# Nanobody mutations against the acetyltransferase AaaT

The nanobody covers a mostly helical surface of the L-amino acid N-acetyltransferase AaaT from Erysipelotrichales. One helix runs through the middle of the site, flanked by strands and part of a second helix. The center is largely nonpolar, with polar and charged side chains around the rim.

Target sequence: MNLEYCEAVPKDAKKIIDYLNKVAGESNNLTFGLEDCNLNEVEEMQLIKEIHEDPNSLMIVAKDGLKIVGVASLSGNKKRRLAHRANIGVSVLKNYWHLGIGSNLVAILIGYAVESGIEVIDLEVVKSNEYAIALYEKYGFEIIATYKNFMKIDKEYVDAYLMNLYL

Starting nanobody: EVQLVESGGGLVQPGGSLRLSCAASGYTFVPLEMGWYRQAPGKGREFVAAITFLGRTEYADSVKGRFTISRDNSKNTVYLQMNSLRAEDTAVYYCAATYLDGTFLDYWGQGTQVTVSS

Predicted starting complex, target first:
Amino acid sequence: MNLEYCEAVPKDAKKIIDYLNKVAGESNNLTFGLEDCNLNEVEEMQLIKEIHEDPNSLMIVAKDGLKIVGVASLSGNKKRRLAHRANIGVSVLKNYWHLGIGSNLVAILIGYAVESGIEVIDLEVVKSNEYAIALYEKYGFEIIATYKNFMKIDKEYVDAYLMNLYL
Amino acid sequence: EVQLVESGGGLVQPGGSLRLSCAASGYTFVPLEMGWYRQAPGKGREFVAAITFLGRTEYADSVKGRFTISRDNSKNTVYLQMNSLRAEDTAVYYCAATYLDGTFLDYWGQGTQVTVSS
């Protein structure tokens, strides 16, 4: 296994689509499922370009050789009163869990947020995802609220925590 | 255990070039920033150059235009290309790496000697 972390580039679009289609089916920890994976390659390339053009946003991929095995995003806010904030989302293929990939992706995003002058990072994490919550708490994220009925999966509600990291 | 292994130091004439390397190993985390500091005889340690994970660089004014920092994230290795070397560049050059594992952690190499002399 040869892990490498790099910024997503437009030529990664097909591999990122393949990744999203796989990870969407692996757990109930994500806000999206297979039903939401509808972007074609051209649309994904455009999204990656838009992220690259925003200095407060970043998409990082984790690769095992040529295969994308994890994706993380830092999403800035275009509204001036909220421009000091960014949201993060992190996913890793299930077979690659517990190898430090999620931790590295989070560390890279926090490092970039500091470099970019972001002052607050926020996230939502499924309440039952104890591993992810512990990881975020290790980095200093604090639970600020419970978001009841955050998602609905198969007619059942899923609660999430809202967490903040103050930089 | 984190190890930073420097190489590429030596003796060179004024106007010459050297390329320093430093490989980071022994840690699950990737280094978020790597860089070079130097210490001349009888002086304090001073900043030379740094590079972030995504490639943003910073240089001391005394080396701008002559030194180029780069990194290879697949090897966790940082390089310092030193051109147009001067006698005042003579120093022990130290590699540094910064990690974020819950908190910021800094590690240093043992240093490599660079001597610029006729």

Target residues A107, I108 and I110 form the nonpolar center, while N104, E115 and K138 offer hydrogen bonds and charges. All three binding loops of the nanobody, CDR1, CDR2 and CDR3, reach this surface.

Every structure here is predicted, and the binding outcomes are computed from those structures rather than measured. Each round mutates the baseline, meaning the best nanobody so far.

## Round 1: G102->T

Binder G102, in CDR3, only grazes target K138 and Y139. Variant G102->T is predicted to lower affinity sharply, so the starting design remains the baseline. The variant has no reliable placement on the target, which leaves its contacts unknown. A branched side chain may not fit here, or the loop may need a backbone shape that glycine adopts more easily.

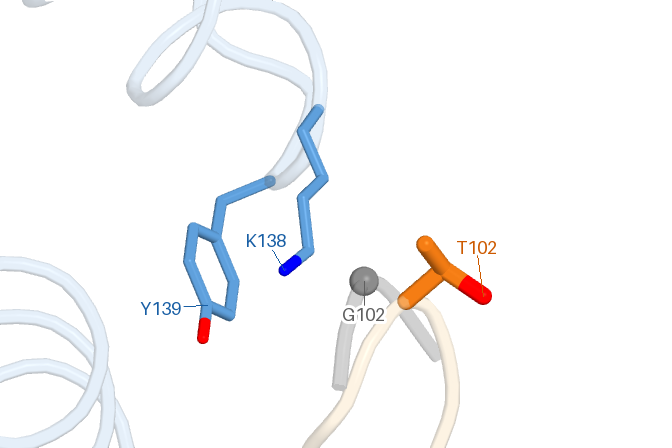
G102->T beside target K138 and Y139, with the old residue in gray, the new side chain in orange and target residues in blue. Throughout, dashed lines are the polar contacts of just the one model drawn; the text counts only contacts that most of the models share.

## Round 2: R56->Y and L100->M

In CDR2, R56 lies against target E115 and forms a salt bridge with it. In CDR3, L100 rests on target A107, I110 and Y139, with a backbone hydrogen bond to Y139. As modelled, the double variant may well bind far less tightly than the baseline, and it is dropped. No trustworthy complex emerges. Tyrosine lacks arginine's charge and methionine is more flexible than leucine, so either could be responsible.

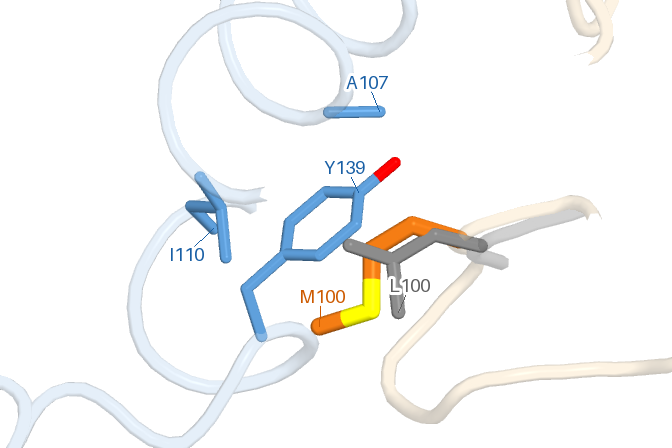
L100->M with target A107, I110 and Y139.

## Round 3: F29->G and T52->S

F29 in CDR1 lies across target S103 and A107, and T52 in CDR2 leans on target E115. According to the prediction, the variant with F29->G and T52->S binds better than the baseline, and both mutations are carried forward.

G29 just brushes target N104, S52 makes only light contact with target E115, and binder V30 loses its backbone hydrogen bond to target N104. These reduced contacts do not explain the gain. Removing the ring might let CDR1 settle more comfortably, but the effects of the two mutations cannot be separated.

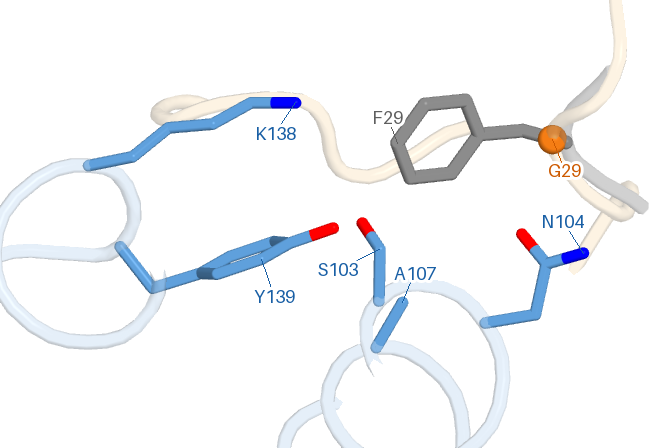
F29->G near target S103, N104 and A107.

## Round 4: S52->H

The newly installed S52 of CDR2 sits at the edge of target E115. Variant S52->H is predicted to roughly preserve affinity, and the baseline keeps serine. Histidine makes fuller contact with E115 to no clear benefit, which suggests that extra packing at this part of the rim is worth little.

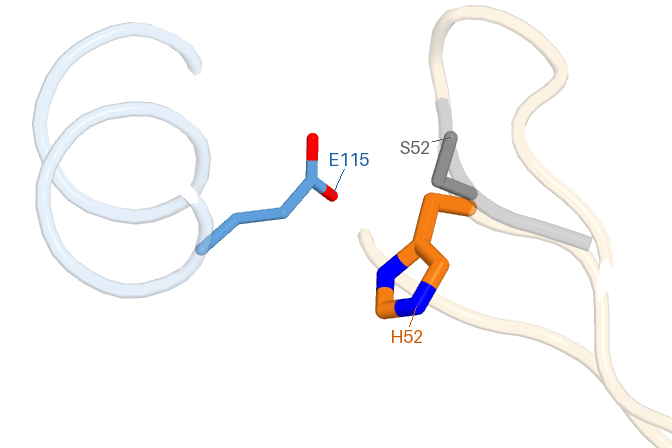
S52->H next to target E115.

## Round 5: L100->N

Binder L100 still nestles against target A107, I110 and Y139. Taken alone, L100->N is expected to bind far less tightly than the baseline, so leucine stays. The prediction finds no dependable binding position. Asparagine is close to leucine in size, but its polar amide is probably costly to bury against a nonpolar patch.

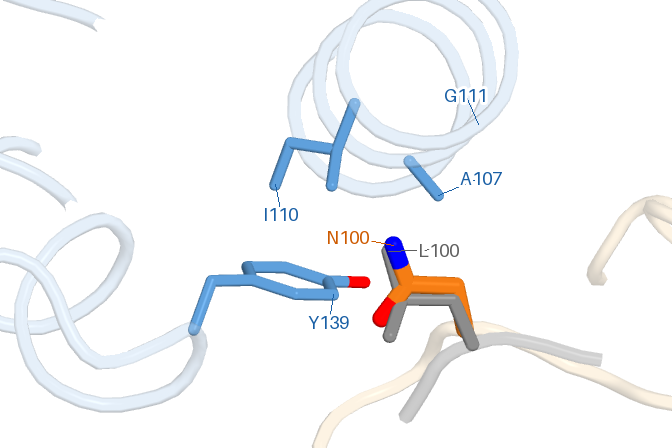
L100->N among target A107, I110, G111 and Y139.

## Round 6: L100->S

Serine now replaces the same CDR3 leucine over target A107, I110 and Y139. According to the prediction, L100->S binds much worse than the baseline and is set aside. Its contacts cannot be assigned with confidence. Being small and polar, serine likely gives up most of the hydrophobic packing that leucine supplies.

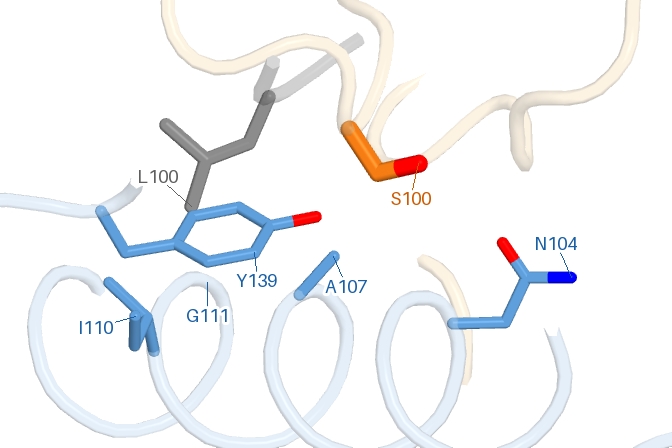
L100->S laid onto the baseline's pose, near target A107, I110 and Y139.

## Round 7: S52->G

This mutation removes the CDR2 side chain that skims target E115. Variant S52->G is computed to leave affinity about the same, and the baseline is unchanged. Glycine also skims E115, but the salt bridge from binder R56 to that residue disappears. Position 52 thus seems tolerant of size, and the bridge may contribute little, as is common for charge pairs exposed to water.

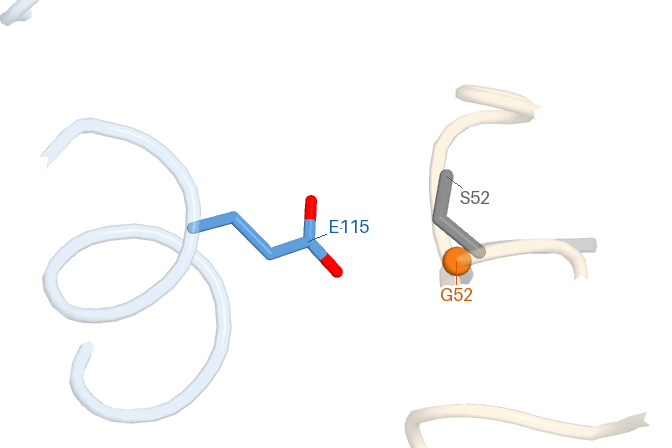
S52->G next to target E115.

## Round 8: T28->A and V30->M

In CDR1, T28 makes a backbone hydrogen bond to target N104, and V30 sits on target Y5 and I108. With T28->A and V30->M together, the modelled nanobody may well bind far less tightly than the baseline, and neither is kept. It takes up no convincing position. Alanine can in principle keep a backbone bond, so crowding by the longer methionine is a plausible cause, though losing threonine could also alter the loop.

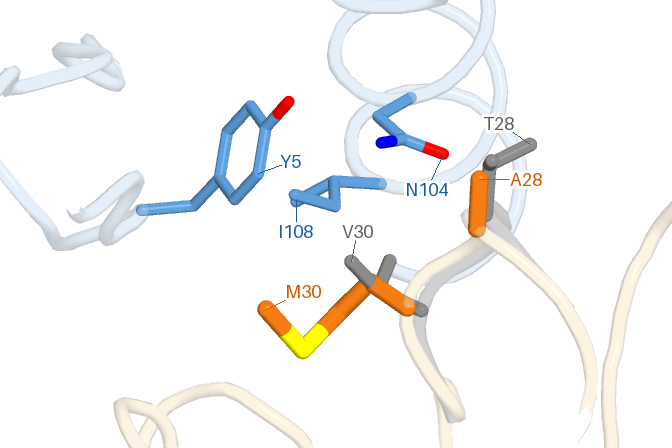
T28->A and V30->M with target Y5, N104 and I108.

## Round 9: L32->Y and L100->F

L32 in CDR1 covers target A107 and I108, while L100 in CDR3 covers target A107, I110 and Y139. The prediction has the variant with L32->Y and L100->F binding far worse, so both leucines remain. No reliable interface is available to inspect. Aromatic rings may be too bulky this close to the central helix, although either one alone might account for the loss.

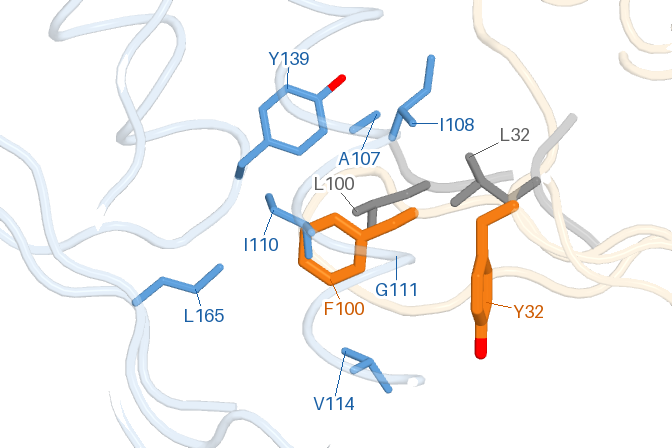
L32->Y and L100->F around target A107, I108, I110 and Y139.

## Round 10: L32->P

Here only binder L32, the CDR1 contact with target A107 and I108, changes. Variant L32->P is predicted to lower affinity greatly and is discarded. Where it would sit is uncertain. Proline has less reach than leucine, lacks a backbone NH and constrains the chain, so it could both remove packing and distort the loop.

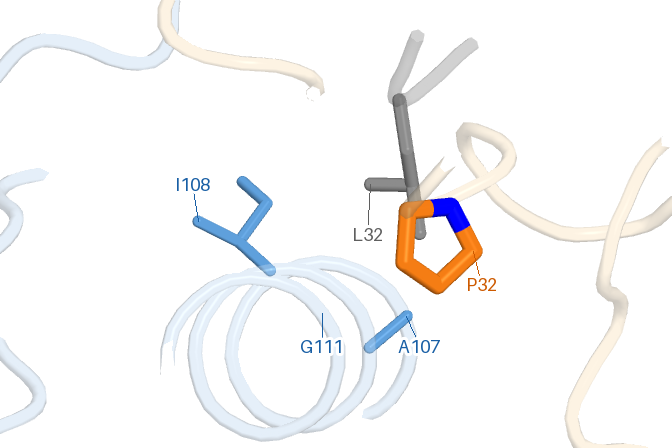
L32->P facing target A107, I108 and G111.

## Round 11: F104->W

Binder F104, in CDR3, rests against target V114. Taken alone, F104->W may well bind more tightly than the baseline, according to the model, and it joins F29->G and T52->S in the new baseline.

Tryptophan makes only glancing contact with target G111 and V114, so direct packing does not explain the gain. The larger ring may instead help support the shape of CDR3.

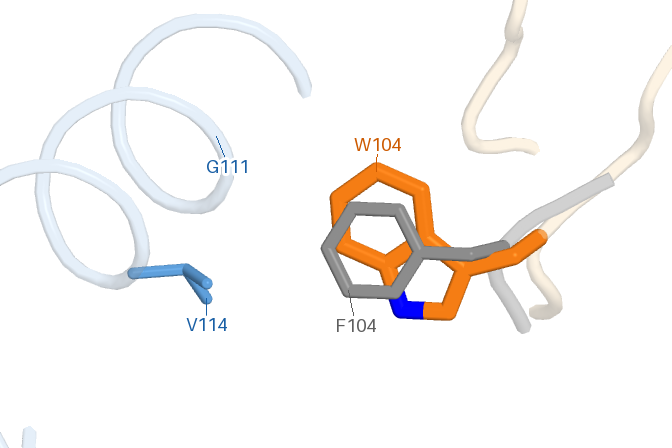
F104->W near target G111 and V114.

## Round 12: F53->S

F53 in CDR2 spans target Y5, on a strand, and I108, on the central helix. According to the prediction, F53->S binds far worse than the baseline, and phenylalanine is retained. The variant yields no credible bound arrangement. Serine presumably cannot cover the nonpolar surface that the ring shares with binder V30.

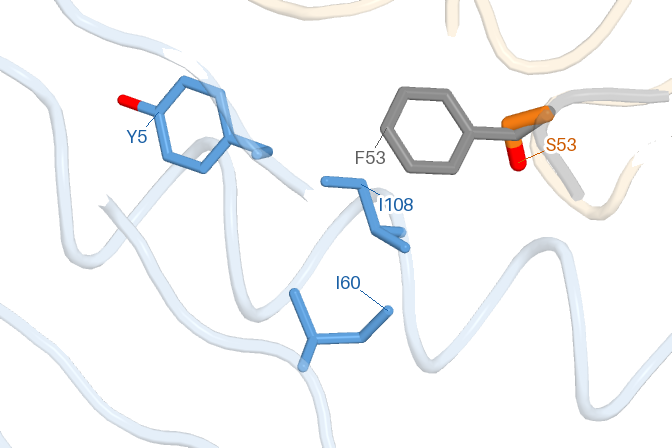
F53->S laid onto the baseline's pose, with target Y5, I60 and I108.

## Round 13: L100->V and G102->H

In this baseline, binder L100 contacts target A107, I110 and Y139 and has a backbone hydrogen bond to Y139. Nearby in CDR3, G102 grazes target K138 and Y139. The combination of L100->V and G102->H is computed to lower affinity sharply and is not adopted. Its contacts are unresolved. Valine may fall short of the patch, histidine may crowd the loop, or both.

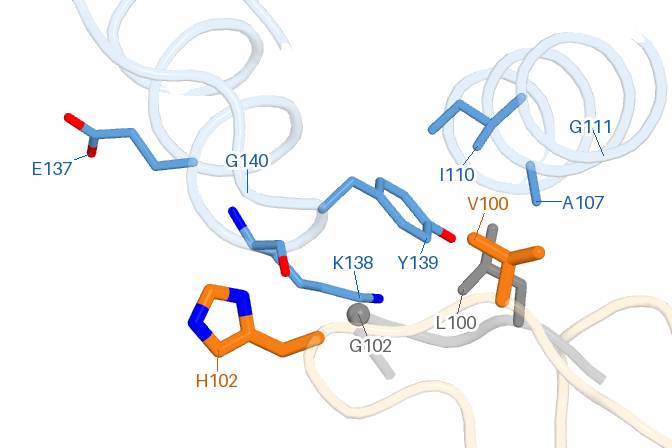
L100->V and G102->H with target A107, I110, K138 and Y139.

## Round 14: G102->A

This mutation adds just a methyl group where CDR3 passes target K138 and Y139. On its own, G102->A is expected to bind less tightly than the baseline, so glycine stays.

Alanine keeps the same light contacts, but binder L100 loses its backbone hydrogen bond to target Y139. That bond also comes and goes among the baselines, so its loss may signal a shifted loop more than cause the decline. Together with the larger penalty for threonine, the result suggests that this position needs glycine's small size or flexibility.

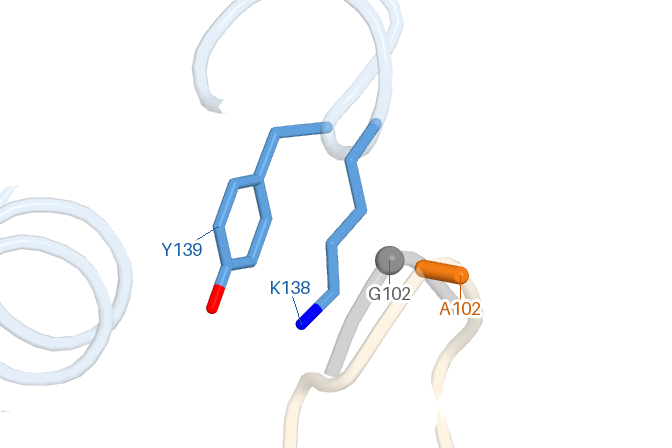
G102->A beside target K138 and Y139.

## Round 15: D101->W and G102->L

D101 in CDR3 forms a salt bridge with target K138, and its neighbor G102 lightly meets target K138 and Y139. The variant with D101->W and G102->L is predicted to bind far worse, leaving the baseline as it is. No well-defined complex results. The lost charge pair could matter, but replacing G102 is already unfavorable alone, so the importance of D101 remains open.

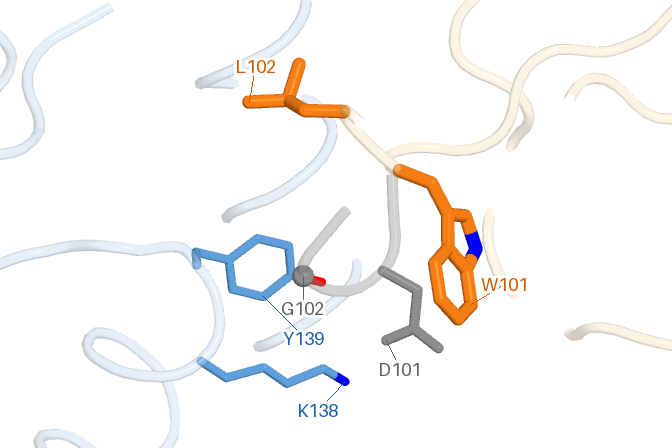
D101->W and G102->L laid onto the baseline's pose, with target K138 and Y139.

## Round 16: L105->T

Binder L105, in CDR3, has no consistent contact with the target. Variant L105->T is predicted to enhance affinity and becomes the baseline. Threonine makes no lasting contact either, so the interface offers no explanation. An indirect effect on the conformation of CDR3 is possible.

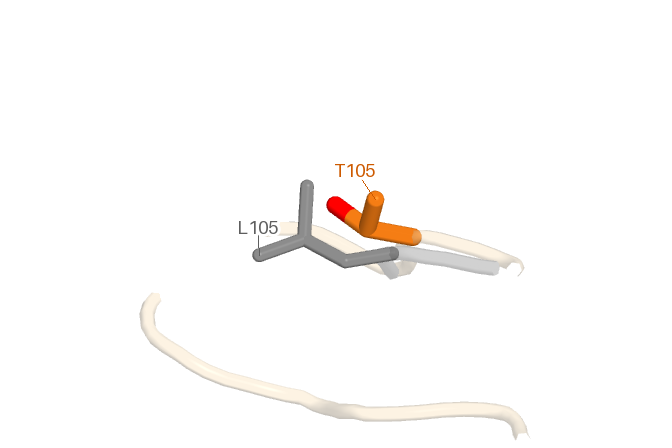
L105->T, with no target residue close enough to be drawn.

## The design with F29->G, T52->S, F104->W and L105->T

Best design overall: EVQLVESGGGLVQPGGSLRLSCAASGYTGVPLEMGWYRQAPGKGREFVAAISFLGRTEYADSVKGRFTISRDNSKNTVYLQMNSLRAEDTAVYYCAATYLDGTWTDYWGQGTQVTVSS

This nanobody is predicted to bind far better than the starting design, and its interface is modelled with confidence. It keeps the central hydrophobic contacts and the salt bridges to target E115 and K138, while framework residue S74 lies against target E4.

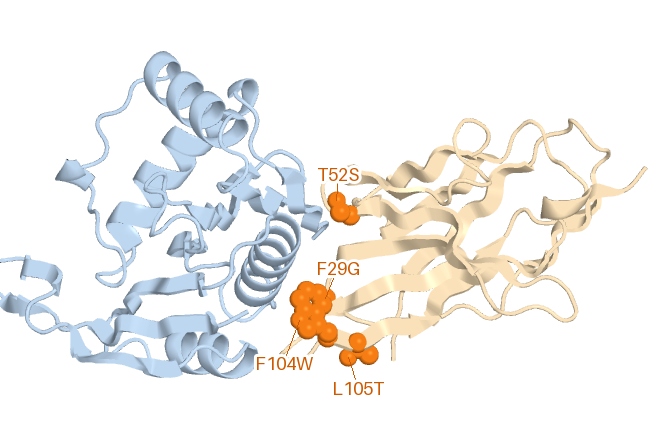
The final complex, with the target in pale blue, the binder in pale orange and side chains that differ from the start as orange spheres.

## What this target wants from a binder

The predictions favor closely fitted nonpolar side chains around the central helix. Binder L100 covers target A107, I110 and Y139, binder L32 covers target A107 and I108, and binder F53 spans target Y5 and I108. Single mutations support each of these choices. Binder V30 on target Y5, N104 and I108, and binder L54 on target L58 and Y112, extend the patch, though neither is tested alone.

At the rim, the favored design pairs binder T28 with target N104 through a backbone hydrogen bond, binder D101 with target K138, and binder R56 with target E115, although that last bridge appears dispensable. Binder position 52 accepts serine, histidine or glycine. The predicted gains come at positions with little or no resulting contact: tryptophan at binder position 104, threonine at 105, and glycine at 29 together with serine at 52.

The predictions argue against small or polar replacements for binder L100 and F53, proline at 32, and adding a side chain at G102. Swapping both central leucines for aromatic residues is also disfavored. Overall, they favor keeping the hydrophobic center intact and varying the loop positions around it.